Designing a minibinder against a Burkholderiales putative transposase

The target is a putative transposase from Burkholderiales, an ISRSO8 orfA-like protein.

Target sequence, possibly one domain of the protein: MSQGTRARYTLEFKLEAVRLVRAGQSVAAVAATLDVPAQSISNWLKAEQEGKLGGAGPLRPIGTTLGEGA

Starting sequence of the 82-residue binder: SNISYKEIIKALLIQILNGPGEQINHAIRTIKKQVKKAKDKEELKEIKELIKKVIKKLSKRGKKKAEKQLREILKEIEKLIA

Co-folded model of the target and the binder:
Amino acid sequence: MSQGTRARYTLEFKLEAVRLVRAGQSVAAVAATLDVPAQSISNWLKAEQEGKLGGAGPLRPIGTTLGEGA
Amino acid sequence: SNISYKEIIKALLIQILNGPGEQINHAIRTIKKQVKKAKDKEELKEIKELIKKVIKKLSKRGKKKAEKQLREILKEIEKLIA
């Protein structure tokens, strides 16, 4: 597949990685077992928390960062 | 143990079904590594069934290389269960 974008990982894969962390595994453990950079897992987790993972729903990404504790 | 190899391998199988070609190869190599670390025979049986389902989908899509590689992983799992 050509990489005109950076669609290296499917949304479903990212959601599963985030689910594993939320189920109690550390970011480091999930990254090591999936063989994915830990930074990618952290970015996906943050994006999910901000309602941005998936690219479809969030239209106000900056404001969501301030409400992280909700 | 603490790691759910079934759930890890499920994620990698999703990447095989829907991801780009280079990520399919990477996911297959990673599944092979994680299967060897999974020591619970009941979990290995569950992984085997997940892989069989994915093989059927790959066969319908004509993804013969990935299908063959997953069938080789099935043989490894059967050895580990035996």

Every structure and binding outcome here is a computational prediction, not a measurement.

1. The starting design is the first baseline. Its S4 grazes target Q25, while its Q15 hydrogen-bonds to target R8 and T10 and rests against Y9 and F13. Is predicted binding preserved with S to L at position 4 and Q to Y at position 15? No, it's greatly reduced, and the variant has no reliable placement on the target. Tyrosine probably cannot reproduce glutamine's hydrogen bonds, though either replacement could contribute.

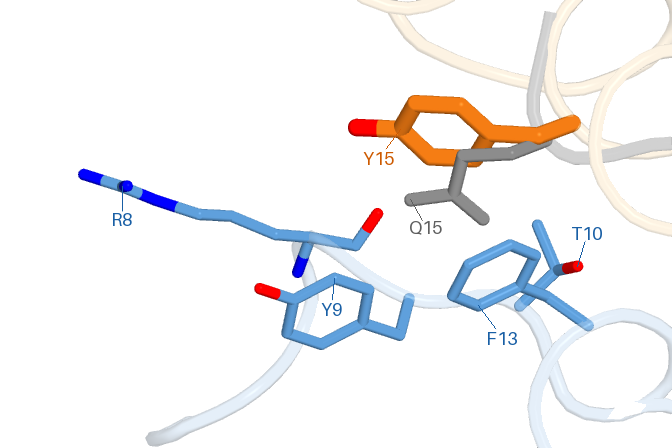
Q to Y at binder position 15, with the old side chain in gray, the new one in orange, and target R8, Y9, T10 and F13 in blue. Throughout, dashed lines are the polar contacts of just the one model drawn; the discussion ignores those that don't recur across predictions.

2. Binder N18 touches target T10 and hydrogen-bonds to E12, and binder H26 hydrogen-bonds to the backbone and side chain of target D35. Should we expect N to F at position 18 and H to F at position 26 to boost binding? No, expect a steep decline. No dependable bound arrangement emerges, perhaps because phenylalanine's ring cannot supply the hydrogen bonds at either site.

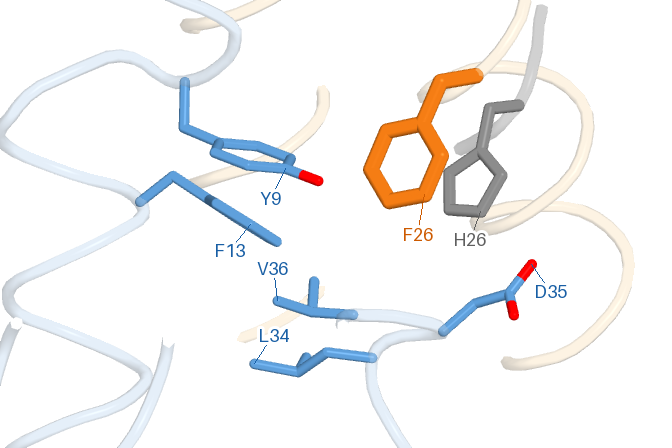
H to F at position 26, with target Y9, F13, L34, D35 and V36.

3. This trial pairs H to F at position 26, the partner of target D35, with E to K at position 42, which has no lasting target contact from the binder's third helix. Would the variant be a stronger or a weaker candidate? Weaker, the prediction suggests. Its position on the target is uncertain, and lost bonds to D35 are a plausible cause, although the two replacements aren't separated.

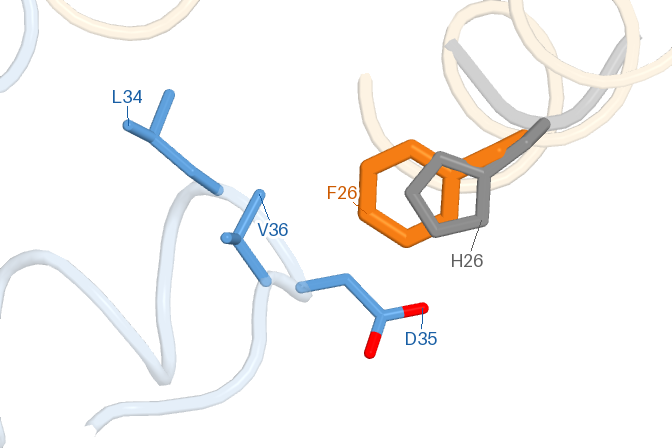
H to F at position 26, with the designs superimposed beside target L34, D35 and V36.

4. In the binder's first helix, A11 sits against target F13 and E16, and in the following loop P20 touches target R8. Does A to G at position 11, with P to R at position 20, impair binding? Yes, predicted binding is impaired. G11 only brushes its neighbors, R20 finds no steady partner, and binder N18 loses its hydrogen bond to target E12. Glycine may cost both packing and helix stability, while arginine may be unwelcome near the positive R8.

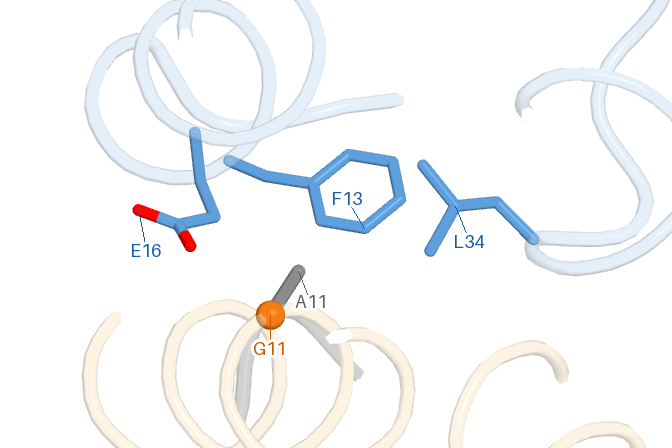
A to G at position 11, with target F13, E16 and L34.

5. On the binder's second helix, H26 bonds to target D35 and Q34 leans on target T33. Is binding enhanced by H to F at position 26 together with Q to N at position 34? No, it is predicted to be diminished, with no trustworthy docked structure. Every variant carrying F26 has shared that problem, which casts suspicion on the loss of histidine without isolating it.

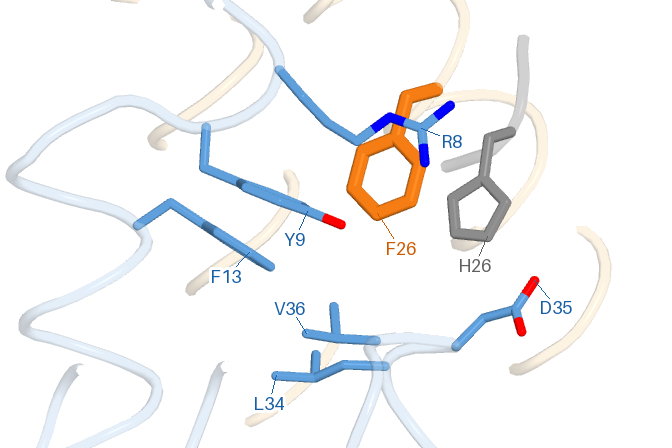
H to F at position 26, with target residues including F13, L34 and D35.

6. Next comes N to F at position 18 alone, removing the amide that touches target T10 and bonds to E12. Does this variant bind more tightly than the baseline in the model? No, less tightly. F18 makes only glancing contact with T10, so the ring seems to give up a hydrogen bond and gain little packing in return. The starting design remains the baseline.

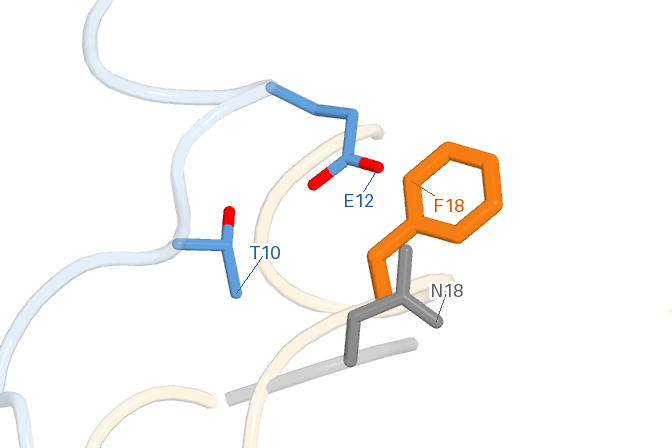
N to F at position 18, with target T10 and E12.

7. Binder P20 lies against target R8, while K45, in the binder's third helix, has no steady target contact. Is predicted binding preserved with P to E at position 20 and K to R at position 45? Preserved and greatly improved, so both replacements enter the baseline. E20 just grazes target T5, and R45 still has no regular partner. Binder L12 gains contact with target F13, binder Q15 leaves target Y9, and binder N18 now packs against target E12 instead of hydrogen-bonding to it. These contacts don't readily explain the gain. A more flexible loop or a negative charge near R8 might help, but neither replacement can be credited alone.

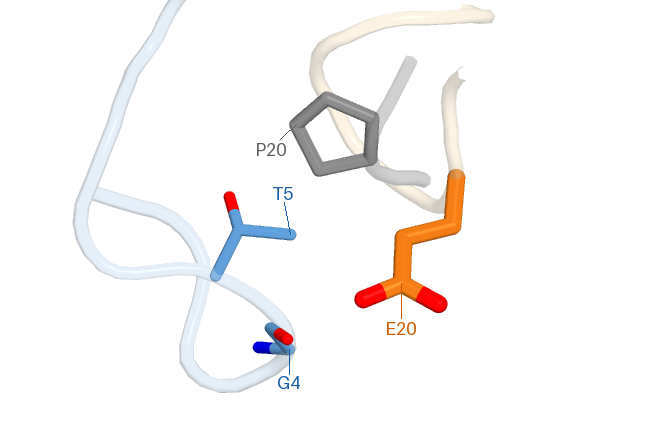
P to E at position 20, with the designs superimposed beside target G4 and T5.

8. In the new baseline, N18 rests against target T10 and E12. Should we expect N to Y at position 18 to boost binding? No, expect about the same, and the baseline keeps asparagine. Y18 touches the same two residues. Tyrosine may fare better than phenylalanine did because it has a polar group, or because this baseline has no hydrogen bond to E12 to lose.

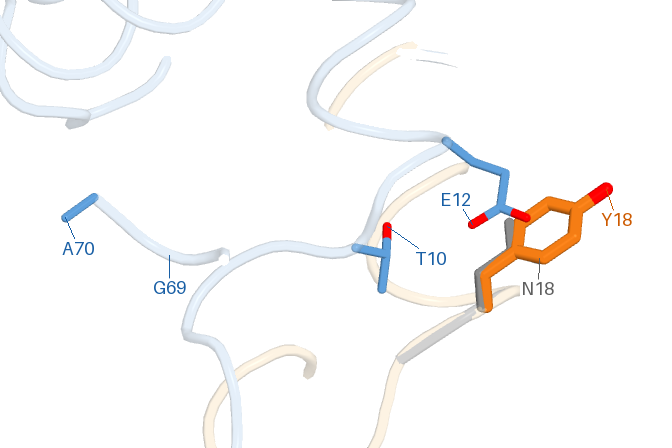
N to Y at position 18, with target T10, E12, G69 and A70.

9. N to H at position 18 puts a smaller polar ring where asparagine meets target T10 and E12. Would this be a stronger or a weaker candidate? Neither; it seems equivalent in the prediction and isn't carried forward. H18 keeps both contacts, suggesting that this baseline accepts several side chains here, provided they can lie against those polar residues.

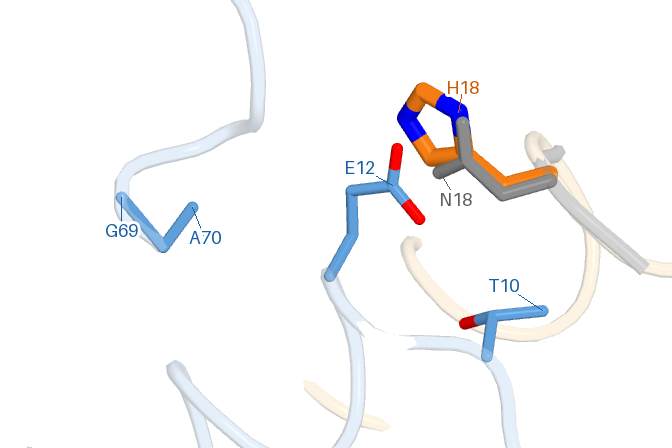
N to H at position 18, with target T10, E12, G69 and A70.

10. Binder L12 nestles against the hydrophobic target residues F13 and L34. Does L to I at position 12 impair binding? Yes, predicted binding is severely impaired. I12 scarcely reaches either residue. Isoleucine has the same atoms as leucine but branches closer to the backbone, so shape appears to matter here as well as hydrophobicity.

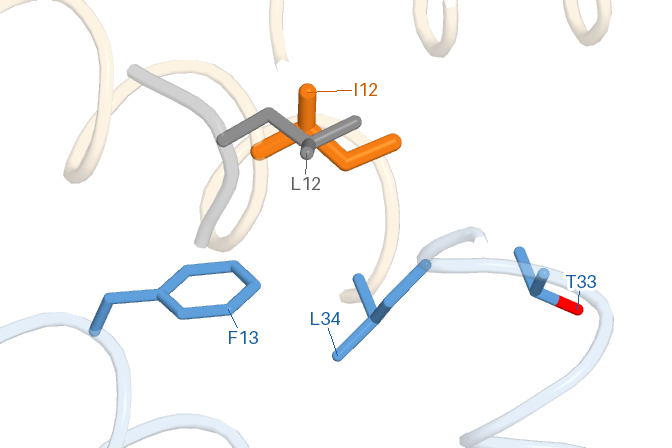
L to I at position 12, with target F13, T33 and L34.

11. Q23, in the binder's second helix, hydrogen-bonds to the backbone of target A7 and lies along R8. Is binding enhanced by Q to Y at position 23? No, modelled binding is sharply diminished. Y23 contacts target Y9 instead, binder Q15 loses its bond to the target T10 side chain, and binder N18 loses touch with target E12. The bulky ring probably disturbs the polar fit along this target loop.

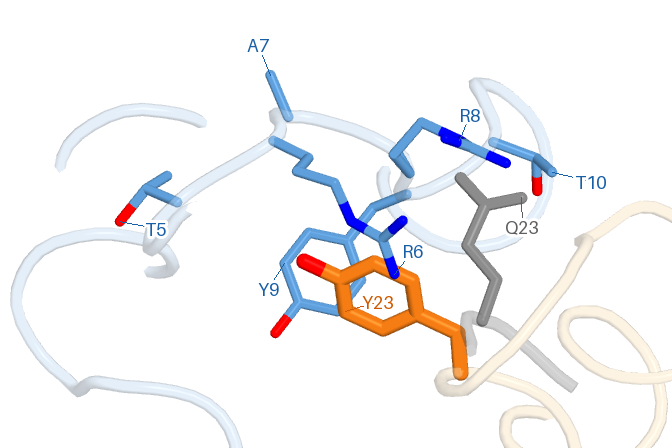
Q to Y at position 23, with target residues T5 through T10.

12. Binder Q34 touches target T33 and, in this baseline, hydrogen-bonds to its backbone. With Q to N at position 34 alone, is the variant predicted to bind more tightly? Yes, more tightly, and it becomes the baseline. N34 makes the same contacts, so they don't explain the gain, though a shorter amide may hold the bond with less loss of flexibility. The result also adds to the suspicion on F26 in trial 5, although the baseline there was different.

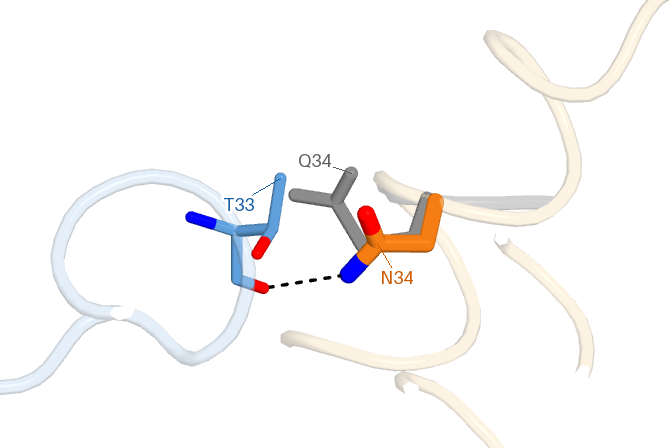
Q to N at position 34, with the designs superimposed beside target T33.

13. I8, in the binder's first helix, covers target T33 and L34. Is predicted binding preserved with I to A at position 8? Yes, essentially preserved, though the baseline retains isoleucine. A8 still touches T33 but no longer L34, and binder I3 also lets go of T33. Apparently a large hydrophobic side chain is dispensable here.

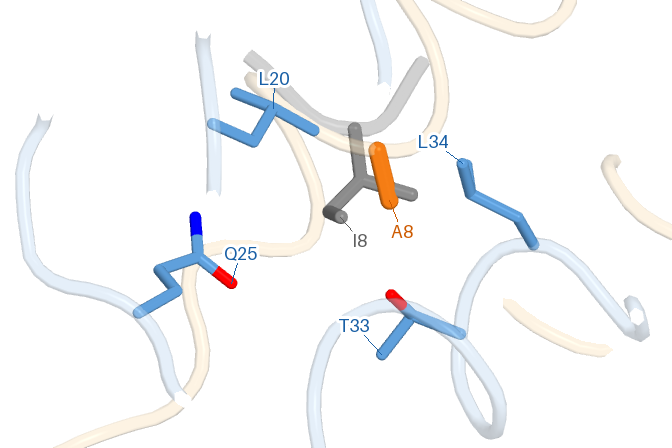
I to A at position 8, with target L20, Q25, T33 and L34.

14. Binder E7 forms a salt bridge with target R19 and touches L20, while binder A11 fits against target F13 and E16. Should we expect E to N at position 7 and A to N at position 11 to boost binding? No, expect a large decline. The binder shifts: N7 has no steady partner, N11 keeps only E16, and binder L12 and I14 lose packing. Losing the charge pair and pushing a larger, polar group toward F13 could both contribute.

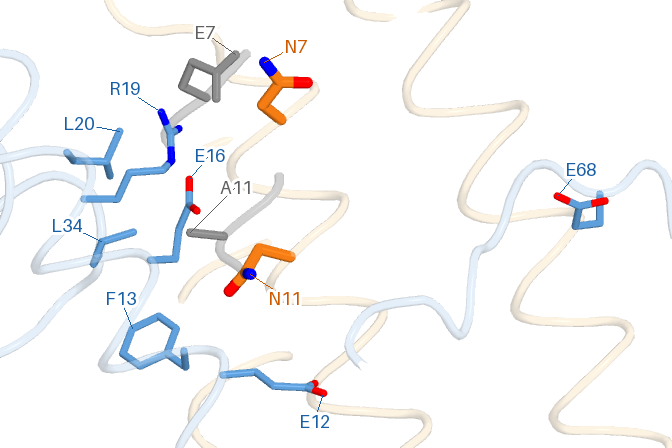
E to N at position 7 and A to N at position 11, with target residues including F13, E16, R19 and L20.

15. A to I at position 11 enlarges the small side chain facing target F13 and E16 while keeping it nonpolar. Would this be a stronger or a weaker candidate? Much weaker, by the prediction. I11 additionally reaches target L20 and L34, but binder E7 loses L20, and binder N18 loses target T10 and E12. The added bulk may wedge the helix away, gaining local contacts at the expense of others.

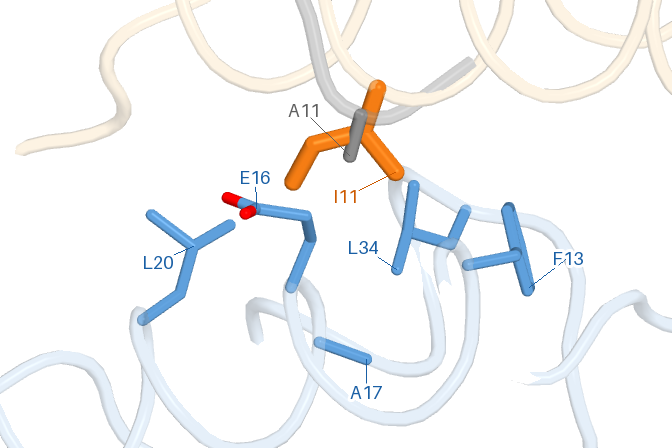
A to I at position 11, with target F13, E16, A17, L20 and L34.

16. Binder I8 offers a nonpolar surface to target T33 and L34. Does I to K at position 8 impair binding? Yes, computed binding is heavily impaired. K8 keeps T33 and hydrogen-bonds to target Q25 but leaves L34. Binder I3 changes partners, and binder E7 loses target L20. Since alanine is tolerated without touching L34, the likelier problem is a long, charged side chain beside a hydrophobic patch.

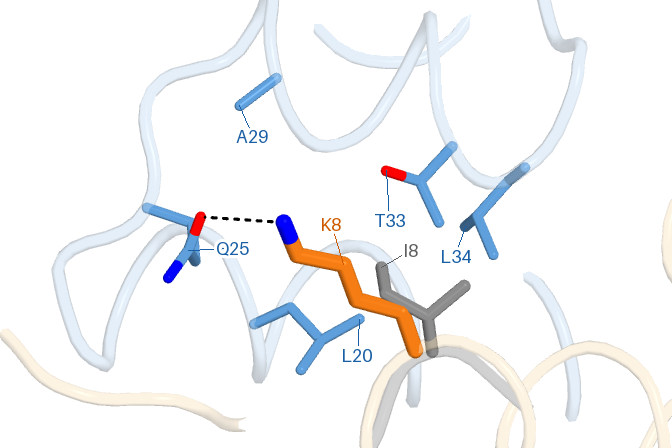
I to K at position 8, with target L20, Q25, A29, T33 and L34.

17. Binder K10 sits near the like-charged target R19, and binder L12 meets target F13 and L34. Is binding enhanced by K to R at position 10 with L to F at position 12? No, it is predicted to be greatly diminished. Both new residues keep the same neighbors, so the contacts offer no clear explanation. Phenylalanine may fit poorly where leucine fits well, but arginine's share is unknown.

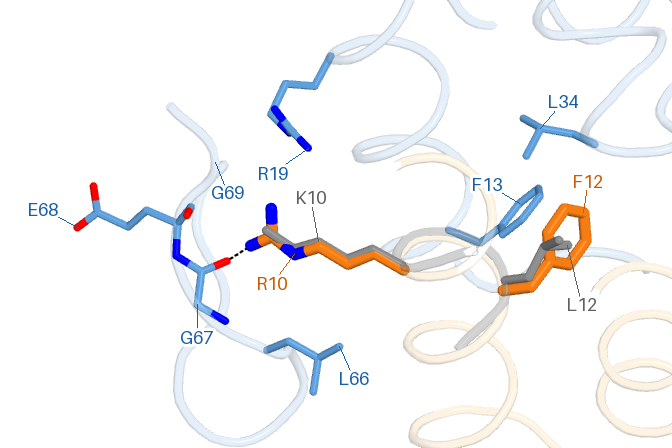
K to R at position 10 and L to F at position 12, with target residues including F13, R19 and L34.

18. I14, in the binder's first helix, lies across target E12 and E16. With I to F at position 14, is the variant predicted to bind more tightly than the baseline? No, far less tightly, so isoleucine stays. F14 retains E16 but loses E12. A compact aliphatic group probably fits against the carbon stems of these glutamates better than a rigid ring does.

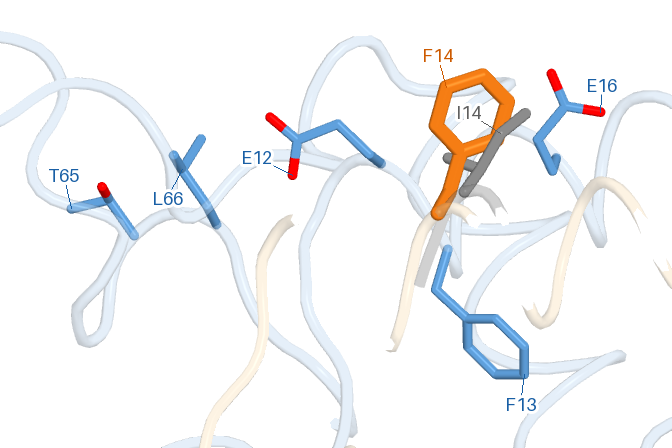
I to F at position 14, with target E12, F13, E16, T65 and L66.

The best design overall comes from trial 12 and is predicted to bind far better than the start. It carries P to E at position 20, Q to N at position 34 and K to R at position 45.

Final sequence: SNISYKEIIKALLIQILNGEGEQINHAIRTIKKNVKKAKDKEELREIKELIKKVIKKLSKRGKKKAEKQLREILKEIEKLIA

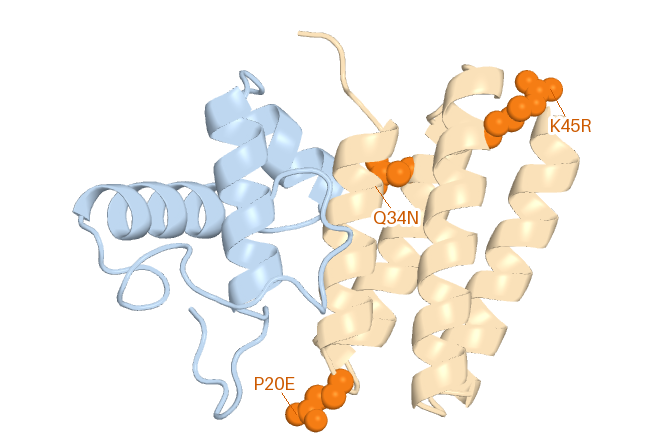
The whole final complex, with the target in pale blue, the binder in pale orange, and side chains that differ from the start as orange spheres.

For this target, the predictions favor a closely fitted first helix. Binder position 11 suits a small alanine against target F13 and E16, position 12 suits leucine against target F13 and L34, and position 14 suits isoleucine across target E12 and E16. Position 8 accepts isoleucine or alanine, and position 18 accepts asparagine, tyrosine or histidine when E20 and R45 are present. Those two are favored as a pair, for reasons the contacts leave open.

Around that core, the predictions favor polar side chains, many of them bonding to the target's backbone: glutamine at 23 for target A7, and asparagine at 34 for target T33. They also support keeping binder Q15 for target R8 and T10, binder H26 for target D35, and binder E7 for target R19, although these were only replaced alongside other residues. They argue against trading such hydrogen bonds for aromatic bulk, putting lysine at position 8, or enlarging or reshaping the side chains at positions 11, 12 and 14.